# An antibody Fv against catechol 2,3-dioxygenase

The binder covers a patch of Geodermatophilus catechol 2,3-dioxygenase where aromatic side chains from strands and loops lie beside acidic residues and the edge of a helix. Structures and outcomes alike come from computational predictions of the interface, not from measurements.

Target: MDVAVVSVPVSDQEAAVRFWTGTAGLQVLADAEFAPGVRWVQVGVLGAATSLSLVTWFERMPPGSLQGVVFEVDDVDAAYARLSAAGLRFEGPLTTEAWGRQAVFRDPDGNGFVLSGRAPR

Starting design: VH: EVQLVESGGGLVQPGRSLRLSCAASGFTLSYFQMHWVRQAPGKGLEWVSGILDSRGKTDYADSVKGRFTISRDNAKNSLYLQMNSLRAEDTALYYCAKVRVDFYTRSVAMKYWGQGTLVTVSS VL: DIQMTQSPSSLSASVGDRVTITCRASQSIGKYLNWFQHKPGKAPKLLIYGASNLESGVPSRFSGSGSGTDFTLTISSLQPEDFATYYCQQTATSGSWTFGQGTKLEIK

Predicted complex (target, then binder):
């Protein structure tokens, strides 16, 4: 059993797509009509087990309400530098914790994400 | 709690204009599909217009195209219906409705409604 | 636009009766059909969505069936609070969500 899709509540799917593909460097994995007049858009890394759907329709998930989603990378220092150069704003520098190096960022709606590396070499 | 309150109805003469408002609370209106539905005296429910997605795409019933304009004001969390060139057949109780999307059945439905505002078009 | 035709336009029934109301679409709408109950002085109330799914808080005596062009709303044992006008609505298009003309249900 795998986690296939995590729903990210957003206010504007187009703005969210620009953030995730342009700033964050993910790819659009699906973009189709989910229900009459309702757009399904899904972003992620091709071939990865888990992706994000950018959703507007869950009444109990207002835009910006998702917190604590973790992106794990092999070289977190390189990823932090690259994402910062692309315009992604972190809520501070990389910090070193017992479980690894990490920094927090938010999407345009204020959903919270963690960029995390594996334990230092 | 989702609440919708319509206002702006009244008595107007044919050919005149009127703007209806729908004040929303308990959710951010601009994130959801919103619709106007009316009921003329002794008649059934008639779909009038909708803002169909977060990008603001709109659509209208043929009976009102070119005369009515749906819009929203995000700062006031409100939906509007500008009604121009009013006719006697536009006399109705006008409802504002919010759509609920059901993820599992991939369907949409007007789950939340206001109580309506009455528009009377008469000489 | 997709035309929605309800039958009958009105009916009288007694408490405890089984009531059936039909709705026909002018073209296939899959299962994109909702049923509403409307009482004078109140807003319409969603009963059934997606042809057959019972909305939360709606009594289980209500059920919906059908797909394509022919749909049915059934009330298995009519109660006094069920006297109302019933509407079907298609949602298969991106807009122009047309209603049926309504079915008025009266006691006795």
């Amino acid at each position: 059993m795998d986690v296939a899709v995590v729903s990210v509540p957003v206010s504007d799917q187009e703005a969210a797509v620009r953030f995730w593909t342009g700033t964050a460097g993910l790819q659009v994995l699906a973009d189709a009509e989910f229900a009459p007049g309702v757009r399904w858009v899904q972003v992620g890394v091709l071939g990865a087990a888990t992706s994000l759907s950018l959703v507007t329709w869950f009444e109990r998930m207002p835009p910006g309400s998702l917190q604590g989603v973790v992106f794990e990378v092999d070289d977190v220092d390189a990823a932090y530098a690259r994402l910062s150069a692309a315009g992604l704003r972190f809520e501070g520098p990389l910090t070193t914790e017992a479980w690894g190096r990490q920094a927090v960022f938010r999407d345009p709606d204020g959903n919270g994400f963690v960029l995390s590396g594996r334990a230092p070499r | 709690e989702v609440q919708l309150v319509e206002s702006g109805g009244g008595l107007v003469q044919p050919g005149r204009s009127l703007r209806l408002s729908c004040a929303a609370s308990g959710f951010t209106l601009s994130y959801f599909q919103m619709h106007w539905v009316r009921q003329a005296p002794g008649k059934g429910l008639e779909w009038v217009s909708g803002i169909l997605d977060s990008r603001g795409k709109t659509d209208y019933a043929d009976s009102v195209k070119g005369r009515f304009t749906i819009s929203r004001d995000n700062a006031k969390n409100s939906l509007y219906l500008q009604m121009n060139s009013l006719r006697a057949e536009d006399t109705a109780l006008y409802y504002c409705a919010k759509v609920r999307v059901d993820f599992y059945t991939r369907s949409v439905a007007m789950k939340y409604w206001g109580q309506g505002t009455l528009v009377t078009v008469s000489s | 636009d997709i035309q929605m035709t309800q039958s009958p336009s009105s009916l009288s029934a007694s408490v405890g009766d089984r009531v059936t109301i039909t709705c026909r679409a002018s073209q296939s709408i899959g299962k994109y059909l909702n049923w509403f109950q409307h009482k004078p002085g109140k807003a319409p109330k969603l009963l059934i969505y997606g042809a057959s799914n019972l909305e939360s808080g709606v009594p289980s005596r209500f059920s919906g069936s059908g797909s394509g062009t022919d749909f049915t709303l059934t009330i298995s044992s009519l109660q006094p609070e069920d006297f109302a006008t019933y509407y079907c609505q298609q949602t298969a298009t991106s807009g122009s969500w047309t209603f049926g003309q309504g079915t008025k249900l009266e006691i006795k």

Binder residues are labelled VH or VL and numbered sequentially along each chain; unlabelled residues belong to the target.

## CDR-H3 and the aromatic patch

The first mutant changes VH Phe103 to His, where the Phe rests against Phe34, Trp40 and Phe58. It is likely a far better binder than the starting design. The His stays against Trp40 and Phe58 and adds a hydrogen bond to Trp57, so the benefit probably comes from a compact ring that can both pack and bond. This mutation is carried forward.

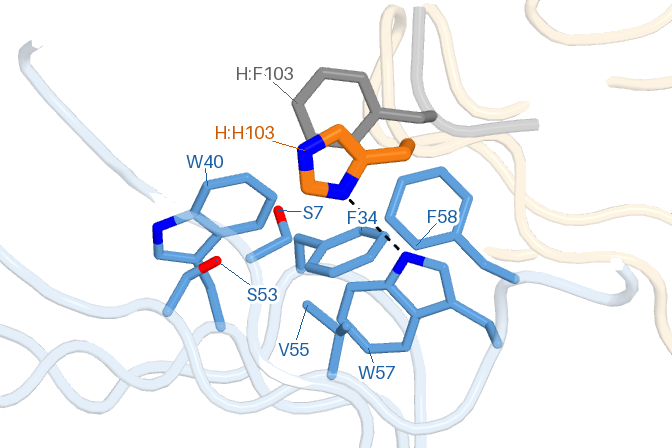
VH Phe103 (gray) to His (orange), with target residues in blue, including Phe34, Trp40, Trp57 and Phe58. These views use one predicted model apiece and draw its polar contacts as dashes; the text goes by what most predictions agree on, which may be fewer bonds.

## CDR-L3 beside Pro36

VL Thr91 to Ser alters a residue that only grazes Ala35 and Pro36. On this prediction, binding is about the same, and the mutation is not kept. The Ser still brushes Pro36, while contacts from VH Phe32 to Trp57 and from VH Gln33 to the Pro36 backbone disappear at little apparent cost.

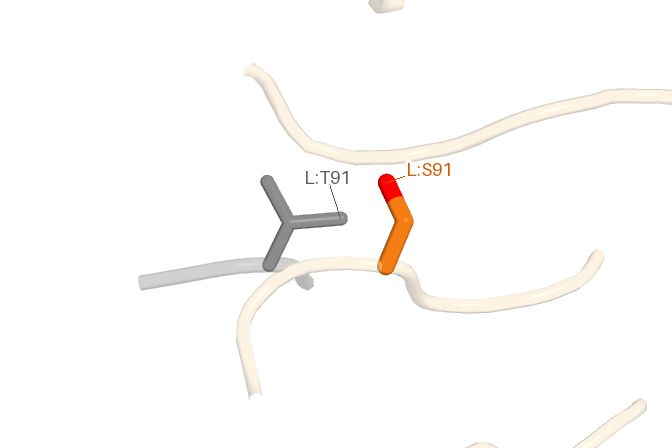
VL Thr91 to Ser, with no target residue near enough to show.

Next door, VL Ala92 to Phe replaces a residue in faint contact with Pro36. This likely makes the binder neither tighter nor looser, so Ala stays. Even the large ring hardly reaches Pro36, suggesting that it finds little to pack against.

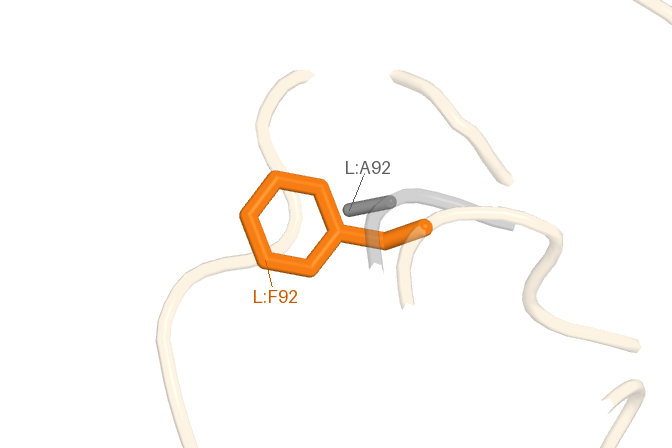
VL Ala92 to Phe, with no target residue in close range.

## CDR-H2 and the surrounding loops

VH Ser54 to Phe, in CDR-H2, replaces a residue that hydrogen-bonds to the backbone of Ser11. According to the prediction, the mutant is better at holding the target, and it becomes the best design so far. The ring lies against Ser11 and Asp12, and this broader contact seems to outweigh the lost bond.

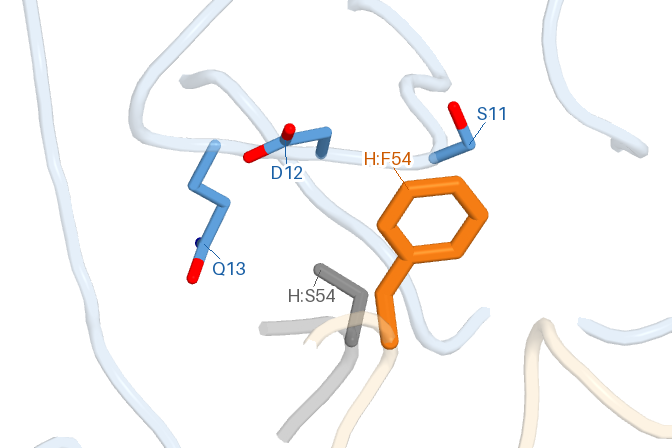
VH Ser54 to Phe beside target Ser11, Asp12 and Gln13.

The next mutant combines VH Gln33 to His, VH Phe54 to Lys and VH Arg106 to Leu. The Gln, in CDR-H1, skims Pro36 and Gly37, the Phe covers Ser11 and Asp12, and the Arg, in CDR-H3, leans on Phe34. The result is likely a far poorer binder than the best design so far and is dropped. The prediction cannot place it reliably on the target, so no contacts are available to explain the loss.

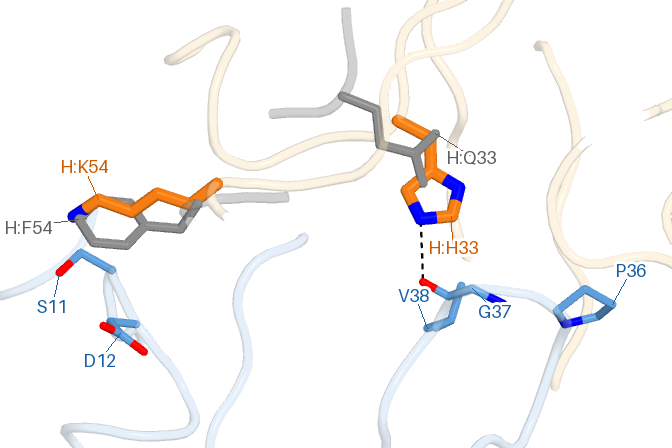
VH Gln33 to His and VH Phe54 to Lys, with target Ser11, Asp12, Pro36 and Gly37.

Another mutant takes VH Phe54 to Ile and, in CDR-H3, VH Tyr104 to His and VH Tyr112 to Phe. Besides the ring against Ser11 and Asp12, this replaces a Tyr that grazes Phe58 and one that packs and hydrogen-bonds with Glu59. Predicted binding is much weaker, and none is kept. The Ile scarcely reaches Ser11, VH His104 has no lasting contact, and VH Phe112, lacking the hydroxyl, only brushes Glu59. Lost packing and the lost bond may both contribute.

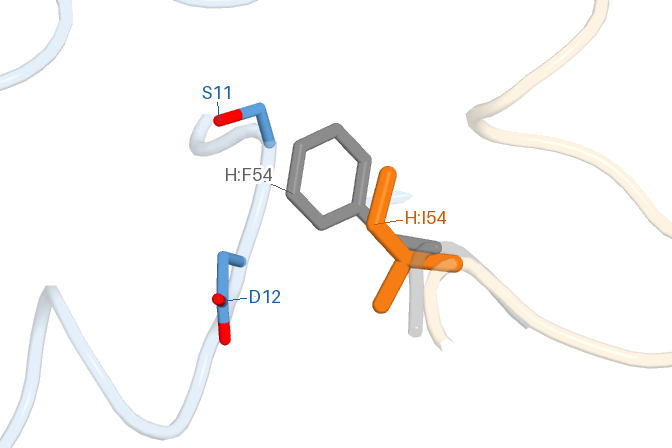
VH Phe54 to Ile beside target Ser11 and Asp12.

## CDR-H3 and its neighbours

VH Ser107 to Leu changes a residue in light contact with Ala35. It likely makes the binder looser than the best design so far, so Ser stays. The Leu finds no stable partner, and although VH Phe32 gains Trp57 and VH Val101 gains Phe34, the contacts do not explain the decline.

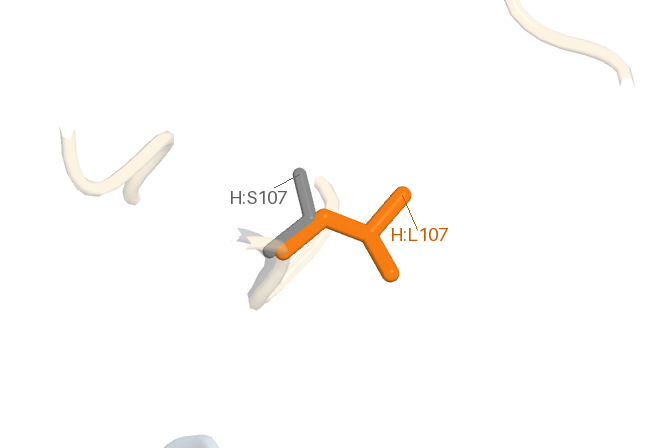
VH Ser107 to Leu, with no target residue close enough to draw.

VH Val101 to Trp comes with VL Thr91 to Trp and VL Ala92 to His. The Val sits against Val38 and Trp57, while both VL residues just reach Pro36. According to the prediction, this mutant is far worse at holding the target, and it is set aside. No trustworthy binding arrangement emerges. Every replacement is larger, so crowding is plausible, but no single mutation can be blamed.

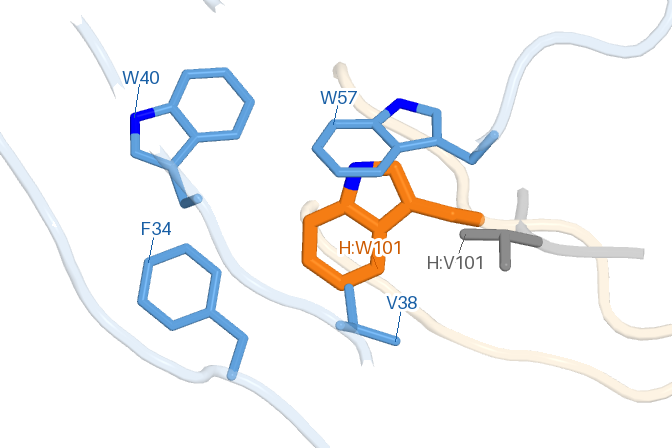
VH Val101 to Trp among target Phe34, Val38, Trp40 and Trp57.

The following mutant has VH His103 to Asp, VH Tyr104 to Phe and VH Tyr112 to Phe. By now the His touches Phe34, Trp40, Trp57 and Phe58 and bonds to Trp57; the tyrosines graze Phe58 and bond to Glu59, respectively. This is likely a poorer binder, and it is not kept. The Asp retains only packing with Trp57 and Phe58, VH Phe104 makes no steady contact, and the VH 112 hydrogen bond is again missing. A small charged group probably suits this aromatic patch poorly, though its effect is not isolated.

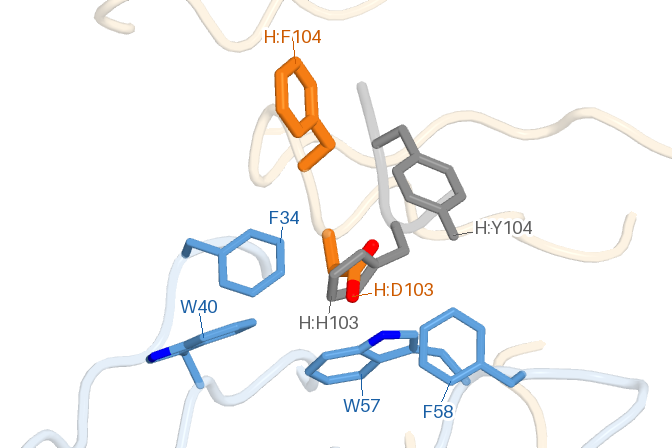
VH His103 to Asp and VH Tyr104 to Phe, with target Phe34, Trp40, Trp57 and Phe58.

## The helix edge

VH Arg55 to Phe, in CDR-H2, replaces a residue that forms a salt bridge with Asp12, lies along Glu14 and approaches the like charge of Arg18. On this prediction, binding becomes much weaker, so Arg stays. The Phe still packs against Glu14 but cannot pair with Asp12. The salt bridge appears to be worth more than relief from any repulsion by Arg18.

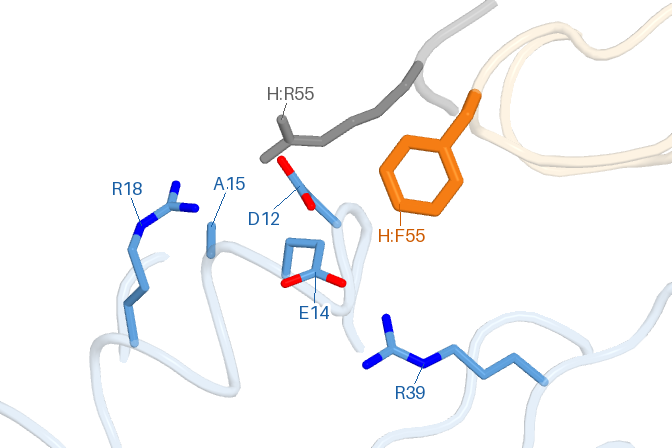
VH Arg55 to Phe near target Asp12, Glu14 and Arg18.

## The Pro36 loop, the aromatic patch and Glu59

One mutant joins VH Gln33 to Lys, VH Ala109 to Tyr and VL Thr91 to Val. The Gln skims Pro36 and Gly37, the Ala in CDR-H3 has no regular contact, and the Thr grazes Pro36. Together they likely make the binder tighter, and all three are carried forward. The Lys hydrogen-bonds to the Gly37 backbone, and VH Arg100 gains a salt bridge with Glu59, while the new Tyr and Val touch little or nothing. The polar contacts may explain the gain, but the credit belongs to the set.

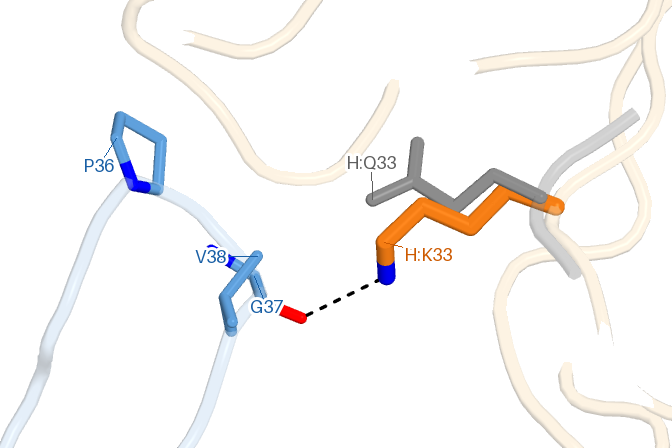
VH Gln33 to Lys beside target Pro36, Gly37 and Val38.

VH His103 to Tyr replaces the ring that sits among Phe34, Trp40, Trp57 and Phe58 and bonds to Trp57. According to the prediction, the binder is worse at holding the target, so His stays. The Tyr packs against the same residues but lacks the hydrogen bond, as the original Phe does, which suggests that the bond is what distinguishes His.

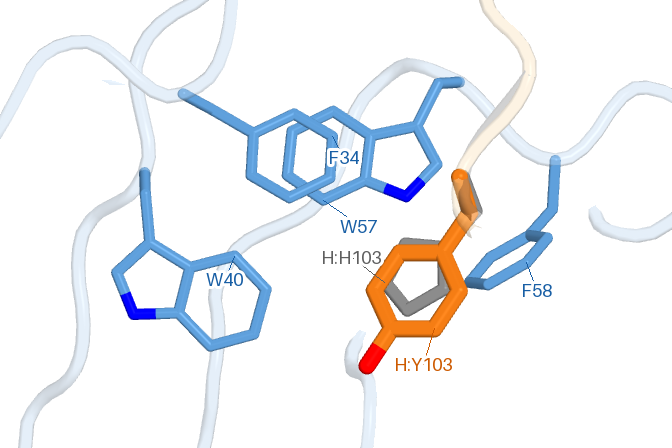
VH His103 to Tyr among target Phe34, Trp40, Trp57 and Phe58.

## The rim of the interface

VH Arg100 to Leu is combined with VL Tyr32 to Gly and VL Ser94 to Phe. The Arg pairs with Glu59, the CDR-L1 Tyr rests on Pro36, and the CDR-L3 Ser brushes Gly37. The mutant is likely a far poorer binder and is discarded. The Leu touches Glu59 without matching its charge, neither new VL residue keeps contact, and VH Arg55 loses Asp12 and Glu14. Lost salt bridges and the missing ring on Pro36 may share the cost.

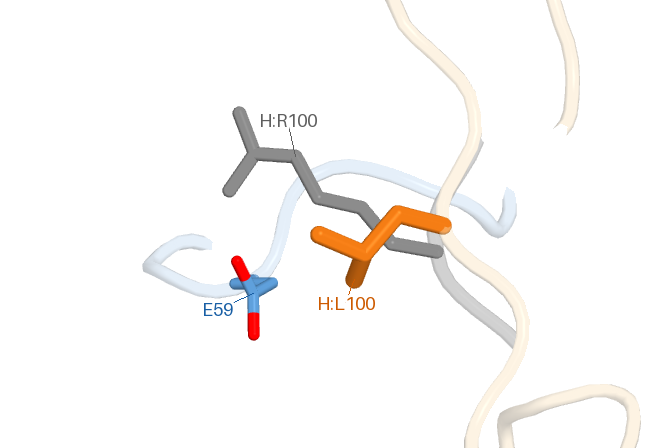
VH Arg100 to Leu beside target Glu59.

Another combination is VH Tyr31 to Phe, VL Tyr32 to Ile and VL Ser94 to Asn. The CDR-H1 Tyr lies against Ser11 and Pro63, the VL Tyr against Pro36, and the Ser just reaches Gly37. Predicted binding is much weaker, and the set is dropped. The Phe keeps its partners, but the Ile shifts to Ala35 and the Asn has no stable contact. VH Tyr112 also loses its bond to Glu59 and VH His103 loses Phe34, hinting at a wider shift in the fit.

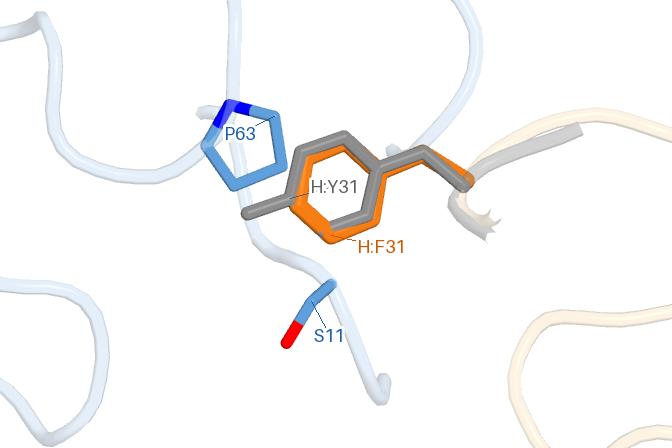
VH Tyr31 to Phe beside target Ser11 and Pro63.

VL Ser94 to Asn alone changes only the residue brushing Gly37. It likely makes the binder neither tighter nor looser, and Ser stays. The Asn packs against Gly37 to no evident benefit. The preceding loss therefore probably involves one or both tyrosine mutations.

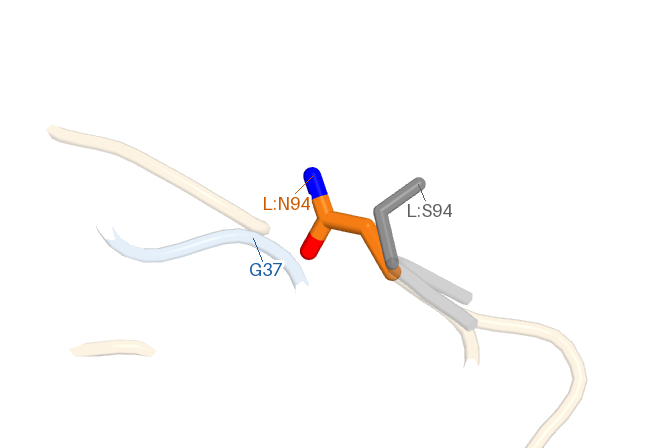
VL Ser94 to Asn beside target Gly37.

## What the target wants

The best design overall carries VH Lys33, VH Phe54, VH His103, VH Tyr109 and VL Val91. Its interface is modelled with confidence, and it is predicted to bind far better than the start.

Final design: VH: EVQLVESGGGLVQPGRSLRLSCAASGFTLSYFKMHWVRQAPGKGLEWVSGILDFRGKTDYADSVKGRFTISRDNAKNSLYLQMNSLRAEDTALYYCAKVRVDHYTRSVYMKYWGQGTLVTVSS VL: DIQMTQSPSSLSASVGDRVTITCRASQSIGKYLNWFQHKPGKAPKLLIYGASNLESGVPSRFSGSGSGTDFTLTISSLQPEDFATYYCQQVATSGSWTFGQGTKLEIK

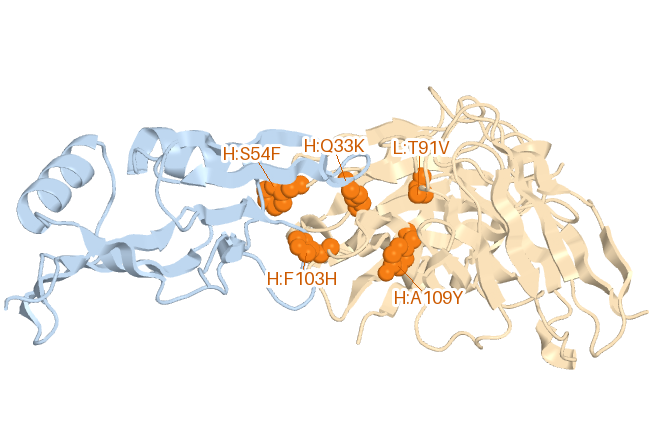
The final complex, with the target pale blue, the binder pale orange and side chains that differ from the start as orange spheres.

The predictions favor His at VH 103, packing in the aromatic patch while bonding to Trp57, a broad ring at VH 54 against Ser11 and Asp12, and a positive Arg at VH 55 paired with Asp12. Single mutations support each of these.

With less direct evidence, they favor surrounding Glu59 with VH Lys98, VH Arg100 and the hydroxyl of VH Tyr112, and reaching the Gly37 backbone with VH Lys33. The favored design also keeps a compact VH Val101 against Val38 and Trp57, VH Arg106 on Phe34, VH Tyr31 on Ser11 and Pro63, and VL Tyr32 on Pro36.

The predictions argue against trading charged or hydrogen-bonding partners for hydrophobic ones, putting Leu at VH 107, or enlarging several interface residues at once. Single mutations in CDR-L3 make little predicted difference.